# Minibinder variants against ribosomal protein bL9

The target is large ribosomal subunit protein bL9 from Nitrosospira multiformis.

Target sequence: MQIILMEKVVNLGQLGDVVKVKNGYARNFLIPQGKAKRATQAAVAEFESKRAELEKTQADILAAAQARAAKLEGLMLQVTQKAGVDGKLFGSVTNADIEDALKAQGFEVERSMIRMPQGSLKQVGDHPVTIVLHTDVAAHIIVSVLGESVS

Starting binder sequence: SEQEKAEKKLAKELEKKLEKIDRIVKHFGVEDAKINVMIVAEEYVFLLGQNAIVSDEFHKRAFEKLMKKLKKLYGKDKEFQKKERFWRRVLSDQ

This is the structural model for those sequences.
């Protein structure tokens, strides 16, 4: 199916690009979410008449994401977990635990935005974690895992 | 050919995602890995949906390879079952 993008889509294209994708991807994901329209003559003409408005909206979304990222950049997030004397956690620190800690400090971050390239944290110490706020915007935080003795 | 080149390039990207899933599961165990595995799995599915030039046979084999791996890990998990239904719609030709 040929479609016109109503926003930037990762690995696919920019606002206003006409691209060909699998029919189901367009019909069941991109189009229902307003991320694309079928590339008919009418849809292309409508896009061009609204191009400036759509570009403004995408720029505003990007600017808002950049502002959120600036507030998060370099954050030292403390998470306390039970650990042994060797610094191994009895459990782990997951995306859900980091989400809860961020929300407790007033940050609106969902667990799906949290990237943990080596998975859950199992050791005390400082761990770099990435928060993806937008296709082109990420913040880099430090999750400081503090050990709590069980004895 | 153009299709064969696209298939080889996509196959490398998809294999990297399968290996990433294996590493995540090995490191954390099945239950703790679920959120991160579902994120990577969805990236895999979206790459397939975005690539219209590859053959239907390649597309089907690649999707079923992912599903075989995920069903061993999460086959009875209700969130996985919901995601699988969505992914099958995303990759349909209808």
């Amino acid at each position: 199916m040929q479609i016109i993008l109503m926003e930037k889509v990762v690995n696919l294209g920019q606002l206003g690009d006409v691209v060909k994708v699998k029919n189901g991807y367009a019909r069941n994901f991109l189009i229902p979410q307003g991320k694309a329209k079928r590339a008919t003559q009418a849809a292309v003409a409508e896009f061009e008449s609204k191009r400036a408005e759509l570009e403004k909206t995408q720029a505003d979304i990007l600017a808002a994401a950049q502002a959120r990222a600036a507030k998060l950049e370099g954050l030292m997030l403390q998470v306390t977990q039970k650990a042994g004397v060797d610094g191994k956690l009895f459990g782990s620190v997951t995306n859900a635990d980091i989400e809860d800690a961020l929300k407790a400090q007033g940050f609106e971050v969902e667990r799906s935005m949290i990237r943990m390239p080596q998975g859950s944290l199992k050791q005390v110490g400082d761990h770099p974690v990435t928060i993806v706020l937008h296709t082109d915007v990420a913040a880099h935080i430090i999750v400081s895992v503090l050990g709590e003795s069980v004895s | 050919s153009e299709q064969e080149k696209a298939e080889k390039k996509l196959a490398k990207e998809l294999e990297k995602k399968l290996e990433k899933i294996d590493r995540i599961v090995k490191h954390f165990g099945v239950e703790d890995a679920k959120i991160n595995v579902m994120i990577v799995a969805e990236e895999y599915v979206f790459l397939l949906g975005q690539n219209a030039i590859v053959s239907d046979e390649f597309h089907k084999r690649a999707f079923e390879k992912l599903m075989k791996k995920l069903k061993k890990l999460y086959g009875k998990d209700k969130e996985f079952q919901k995601k699988e239904r969505f992914w099958r719609r995303v990759l349909s030709d209808q």

Every structure described here, and every gain, loss or tie, is a computational estimate rather than a measurement.

## G49Y

Binder G49, in helix 2, makes a backbone-to-backbone hydrogen bond with target K22. G49Y, applied to the starting design, is predicted to yield a far looser binder.

The variant cannot be placed reliably on the target. Glycine lets two backbones approach closely, and a tyrosine ring probably has no room here. The starting design remains the running best.

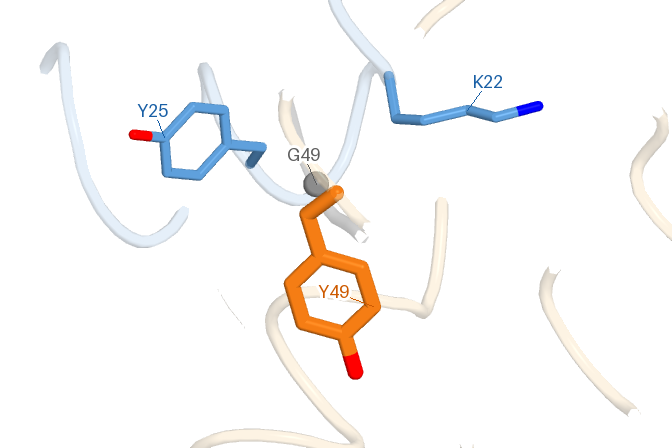
G49Y near target K22 and Y25, with the old side chain in gray, the new one in orange and target residues in blue. Throughout, dashed lines are the polar contacts of just the one model drawn; some don't hold up in repeat predictions, and the text doesn't count them.

## A52R

Binder A52 sits in a loop and rests against target strand residues K20 and V21. The A52R mutant looks like a step backward in predicted binding.

Arginine keeps both contacts but brings a positive charge close to target K20, and the salt bridge from binder D56 to target K22 disappears. Repulsion near these lysines is a likely cause, and alanine stays.

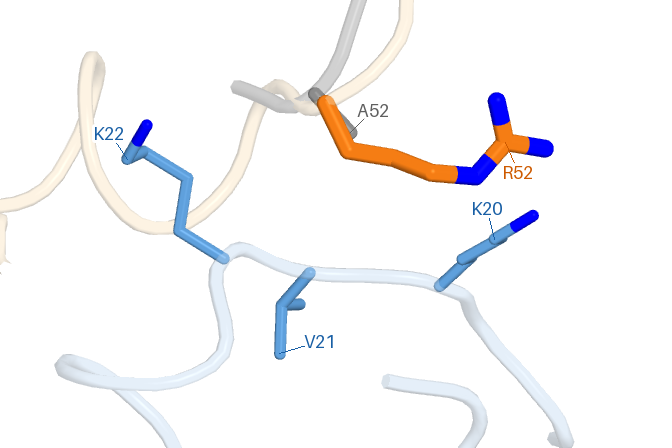
A52R beside target K20, V21 and K22.

## Q50M

In helix 2, binder Q50 hydrogen-bonds to target Y25 and the V10 backbone while lying against L12 and Y25. With Q50M, predicted binding holds steady.

Methionine gives up the hydrogen bonds and fits against target N11, L12 and Y25. Its nonpolar surface may repay the lost polar contacts. A tie does not replace the running best, so Q50 stays.

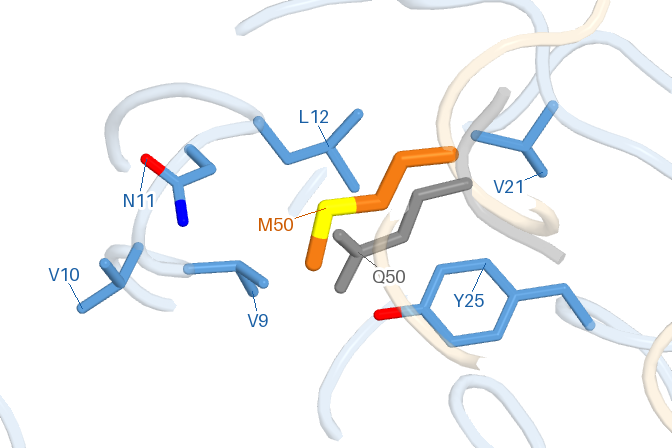
Q50M among target V9, V10, N11, L12, V21 and Y25.

## F46Y and F86R

Binder F46, in helix 2, meets the rings of target Y25 and F29, while binder F86, in helix 4, grazes target N28 and F29. Applied together, F46Y and F86R are predicted to yield a looser binder.

No dependable arrangement of the complex emerges, and the pair is dropped. Added polarity may disturb this aromatic patch, but the variant cannot tell us which mutation is responsible.

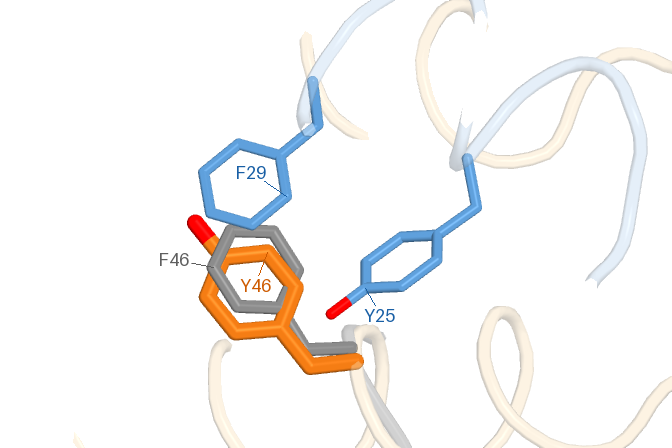
F46Y with target Y25 and F29.

## D32L and F46S

Both positions lie in binder helix 2, where D32 hydrogen-bonds to target S92 and F46 contacts target Y25 and F29. The D32L/F46S mutant looks like a large step backward in the predictions.

Its position on the target is uncertain. Leucine's side chain cannot hydrogen-bond and serine cannot cover two rings, so either loss could matter. Neither mutation is kept.

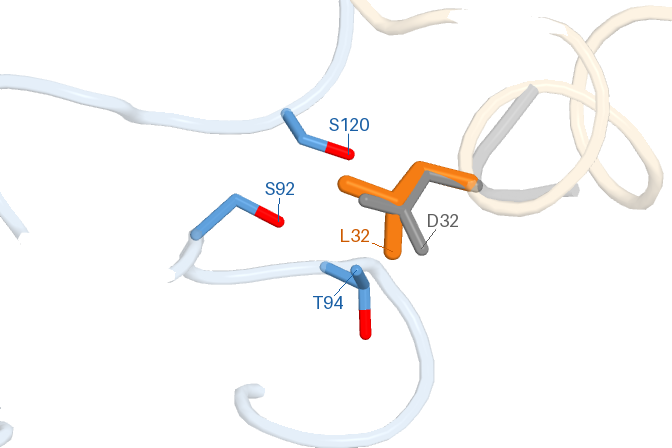
D32L near target S92, T94 and S120, with the variant laid onto the earlier design's pose.

## F46Y and R89N

Binder F46 lies against target Y25 and F29. Binder R89, in helix 4, touches target N28 and hydrogen-bonds to it through its own backbone. With F46Y and R89N, computed binding is about unchanged.

Both new residues preserve those contacts. Elsewhere, binder V54 and S92 gain hydrogen bonds to target K22 and N28, respectively, and binder V90 reaches target F29, while binder D93 loses its salt bridge to K22.

Tyrosine is tolerated here, which casts suspicion on F86R in the earlier pair, although neither was tested alone. The running best stands.

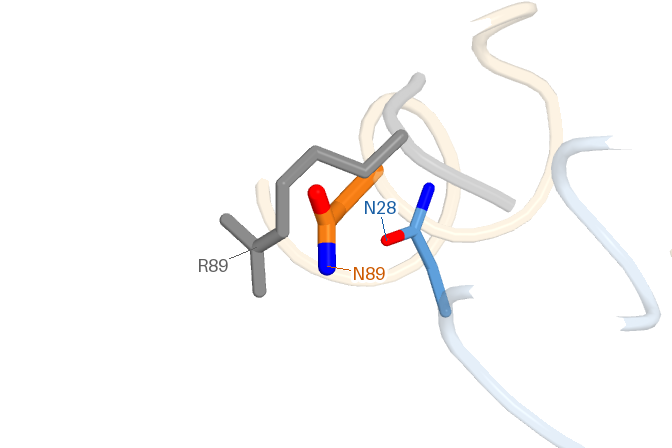
R89N beside target N28.

## F28D

Binder F28, in helix 1, leans on target loop residues Q118 and G119. F28D, applied to this binder, yields a far tighter predicted complex.

Aspartate sits against target G119 and S120 and hydrogen-bonds to both the backbone and side chain of S120. Binder H27 also gains contact with target K122. A smaller residue may let helix 1 settle against a loop that accommodates phenylalanine poorly. This variant becomes the running best.

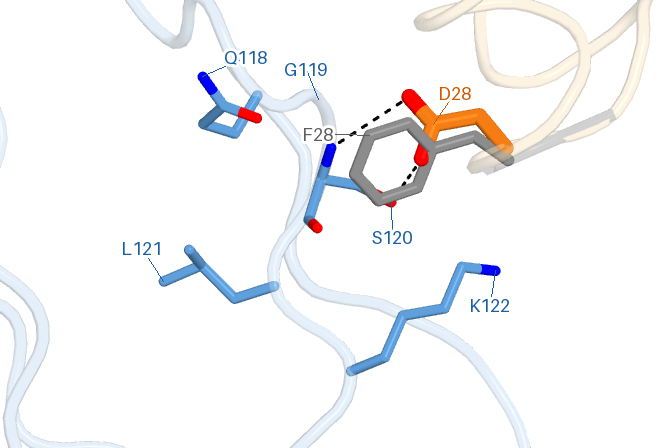
F28D alongside target Q118, G119, S120, L121 and K122.

## D56Y and F86Y

Binder D56, in helix 3, forms a salt bridge with target K22, and binder F86 now rests on target F29. The D56Y/F86Y mutant looks like a wash in modelled binding.

Y56 finds no lasting partner, Y86 only skims target N28 and F29, and binder I39 gains contact with target S112. The salt bridge seems dispensable, though the other changes could mask its loss. Neither mutation goes forward.

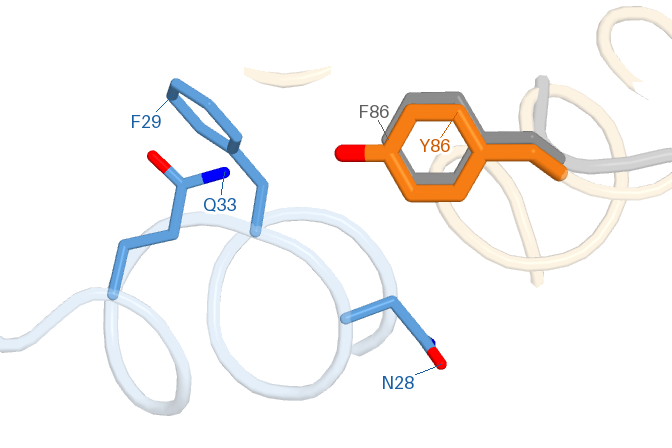
F86Y near target N28, F29 and Q33.

## N36L and Q94W

Binder N36, in helix 2, hydrogen-bonds to target N95, while the binder's terminal Q94 brushes target R27. With N36L and Q94W, predicted binding weakens.

Leucine contacts target N95 and G119 without the hydrogen bond, and the backbone of W94 bonds to target R27. Taking a polar partner away from N95 is a plausible cost, but the tryptophan could also contribute. The pair is set aside.

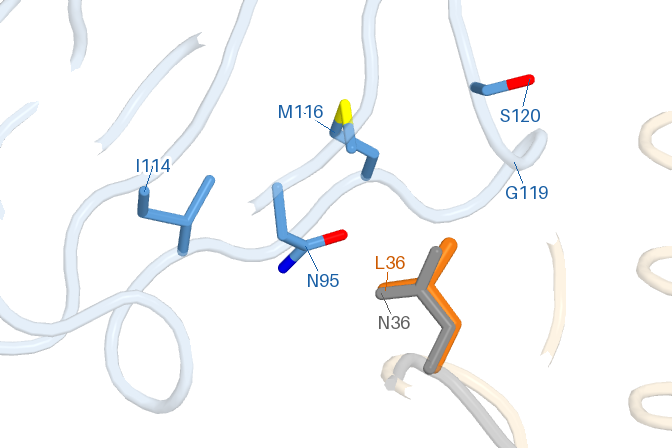
N36L among target N95, I114, M116, G119 and S120.

## I35D

Binder I35, in helix 2, lies against target N95 and R111. I35D is expected to yield a binder roughly equivalent to the running best.

Aspartate keeps both contacts and adds a salt bridge to R111. Charged groups must shed water to pair, and that cost, along with the lost nonpolar surface, may cancel the attraction. The variant is not adopted.

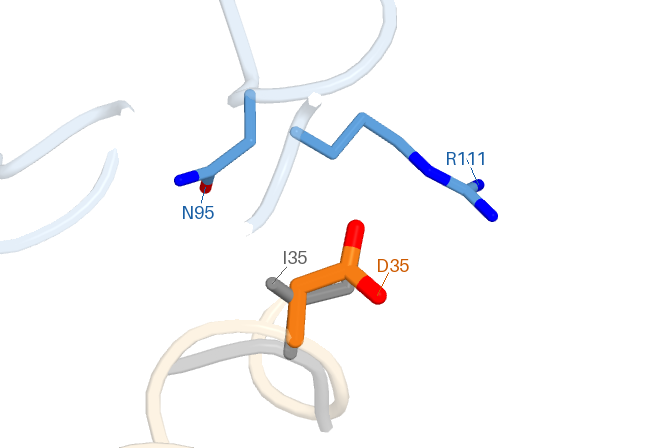
I35D with target N95 and R111.

## N51A

Binder loop residue N51 makes only glancing contact with target K22. By prediction, the N51A mutant looks like a wash.

Alanine is just as marginal a neighbor of K22, suggesting that this side chain contributes little to the interface. N51 stays.

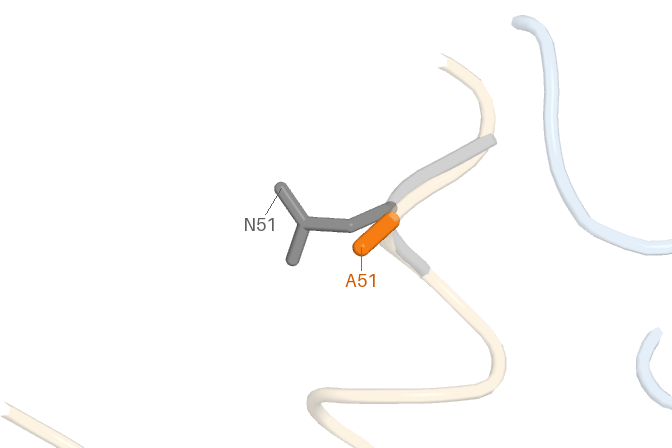
N51A, with no target residue close enough to be drawn.

## E43D

Binder E43, in helix 2, just reaches target R115. With E43D, modelled binding holds steady.

The shorter aspartate has no consistent target contact. Opposite charges need not form a useful pair, and there was probably little to lose here. E43 is retained.

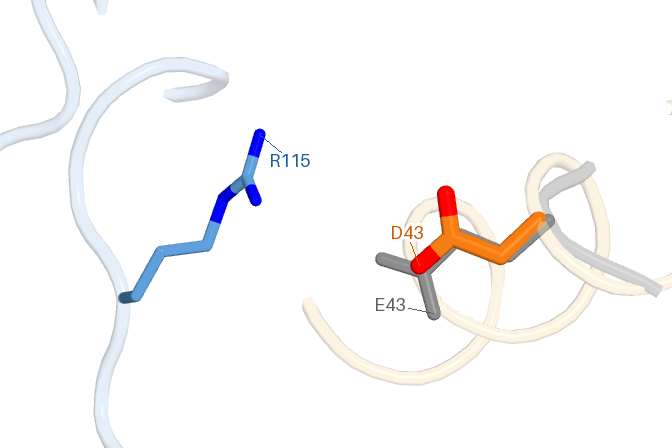
E43D and target R115.

## I35D and H59T

Binder I35 contacts target N95 and R111, while binder H59, in helix 3, presses against target K22. Applied together, I35D and H59T are predicted to yield a tighter binder.

D35 again keeps its neighbors and forms the salt bridge with R111, while T59 scarcely reaches K22. Since I35D alone was neutral in the same background, H59T appears to make the difference, by itself or in combination. The contacts do not explain why. Both mutations join F28D in the running best.

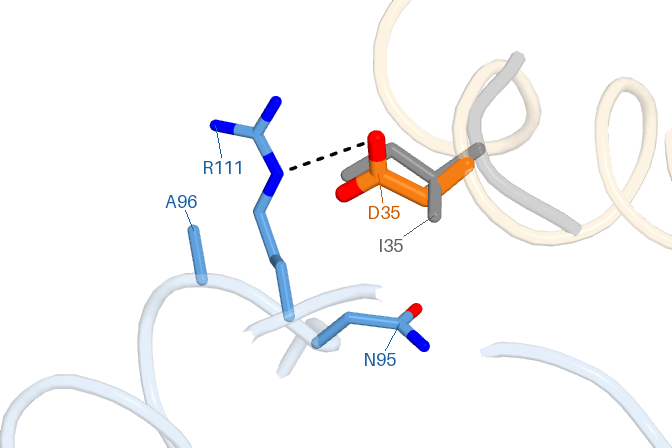
I35D near target N95, A96 and R111.

## R89T and D93Y

Binder R89 touches target N28 and bonds to it through its backbone, while binder loop residue D93 now only brushes target N23 and R27. The R89T/D93Y mutant looks like a tie in computed binding.

Threonine preserves both interactions with N28, and tyrosine grazes N23. A backbone hydrogen bond needs no particular side chain, which may explain why position 89 accepts arginine, asparagine and threonine. The running best is unchanged.

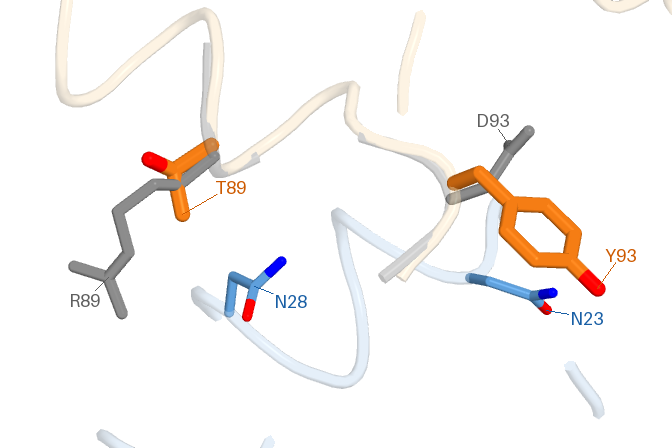
R89T and D93Y beside target N23 and N28.

## N36Y

Binder N36 supplies a hydrogen bond from helix 2 to target N95. With N36Y, binding is predicted to weaken.

Tyrosine loses that bond and makes only faint contact with target R115 and M116. Binder D35 also loses contact with N95, although binder H27, L47 and T59 gain contacts elsewhere. Together with the variant containing N36L, this suggests that the site prefers a compact hydrogen-bonding residue. Asparagine stays.

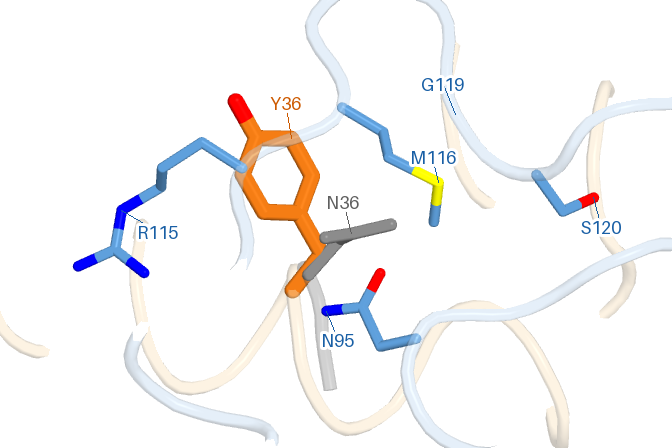
N36Y among target N95, R115, M116, G119 and S120.

## F46T and G49E

In binder helix 2, F46 covers target Y25 and F29, and G49 bonds backbone to backbone with target K22. Together, F46T and G49E yield a far looser predicted complex.

Threonine hardly reaches Y25, while glutamate keeps the backbone bond and lies against Y25. Binder V54 and R89 lose their backbone hydrogen bonds and binder F86 leaves target F29, although binder D93 and Q94 gain hydrogen bonds. Lost aromatic packing, crowding at position 49, or both could be responsible. The pair is discarded.

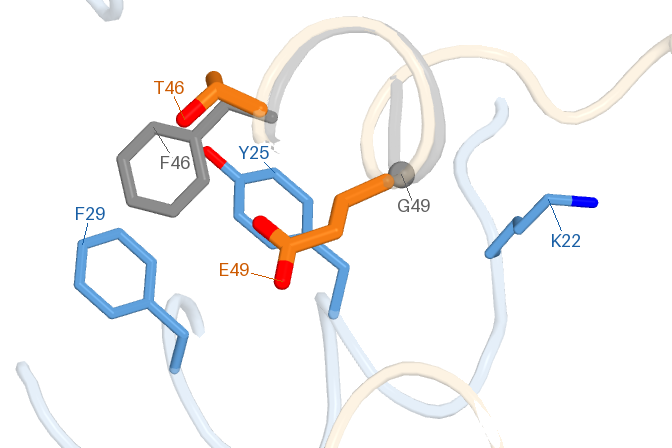
G49E and F46T with target K22, Y25 and F29.

## D28A

Binder D28, in helix 1, contacts target G119 and S120 and hydrogen-bonds to the latter's backbone and side chain. The D28A mutant looks like an improvement in predicted binding.

Alanine touches only G119, but binder H27 now contacts and hydrogen-bonds to target Q118, and binder N36 bonds to the backbone of target M116. Aspartate's hydrogen bonds therefore seem unnecessary, and its earlier benefit probably came largely from removing the bulky ring. D28A is carried forward.

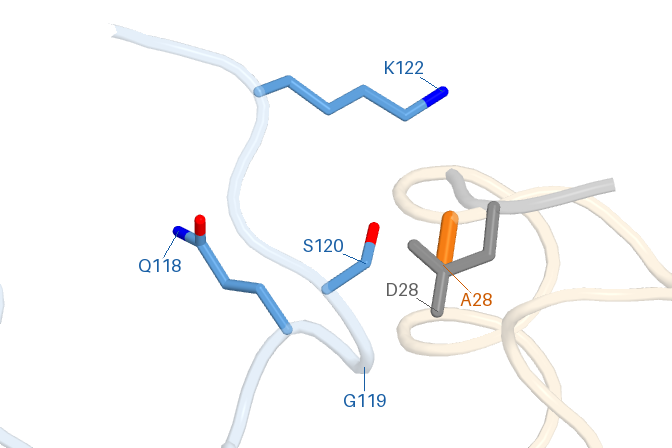
D28A alongside target Q118, G119, S120 and K122.

## The final design

The overall best design differs from the start by F28A, I35D and H59T. It is predicted to bind far better than the start, and its interface is modelled with confidence.

Final binder sequence: SEQEKAEKKLAKELEKKLEKIDRIVKHAGVEDAKDNVMIVAEEYVFLLGQNAIVSDEFTKRAFEKLMKKLKKLYGKDKEFQKKERFWRRVLSDQ

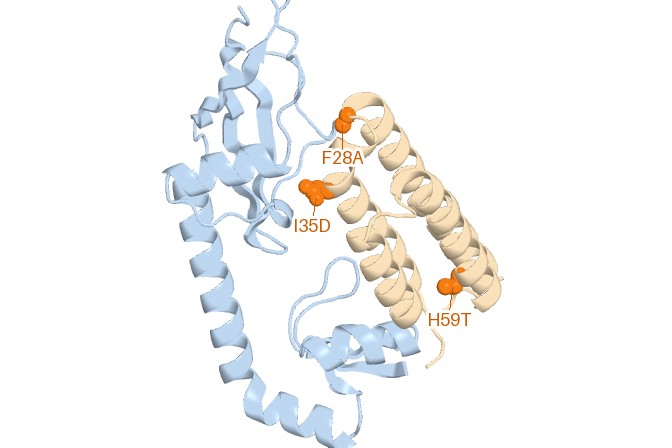
The whole final complex, with the target in pale blue, the binder in pale orange and the side chains that differ from the start as orange spheres.

## What this target wants from a binder

Around target K22, Y25 and F29, the predictions favor an aromatic residue at binder position 46, probably another at 86, and glycine at 49. The evidence for the aromatics comes only from paired mutations. Binder position 50 accepts glutamine or methionine, and alanine suits 52. The backbones of binder V54, R89, V90 and S92 add hydrogen bonds.

Around target N95, R111 and G119, the predictions favor a small residue at binder position 28, with alanine the best tried, and asparagine at 36. Binder H27 and D32 supply further hydrogen bonds. Binder D35 pairs with target R111, but a gain appears only when H59T accompanies it.

The predictions argue against bulky rings at binder positions 28, 36 and 49, positive charge at 52 and, less certainly, small polar residues at 46 or arginine at 86. Marginal contacts such as binder positions 43 and 51 seem to matter little.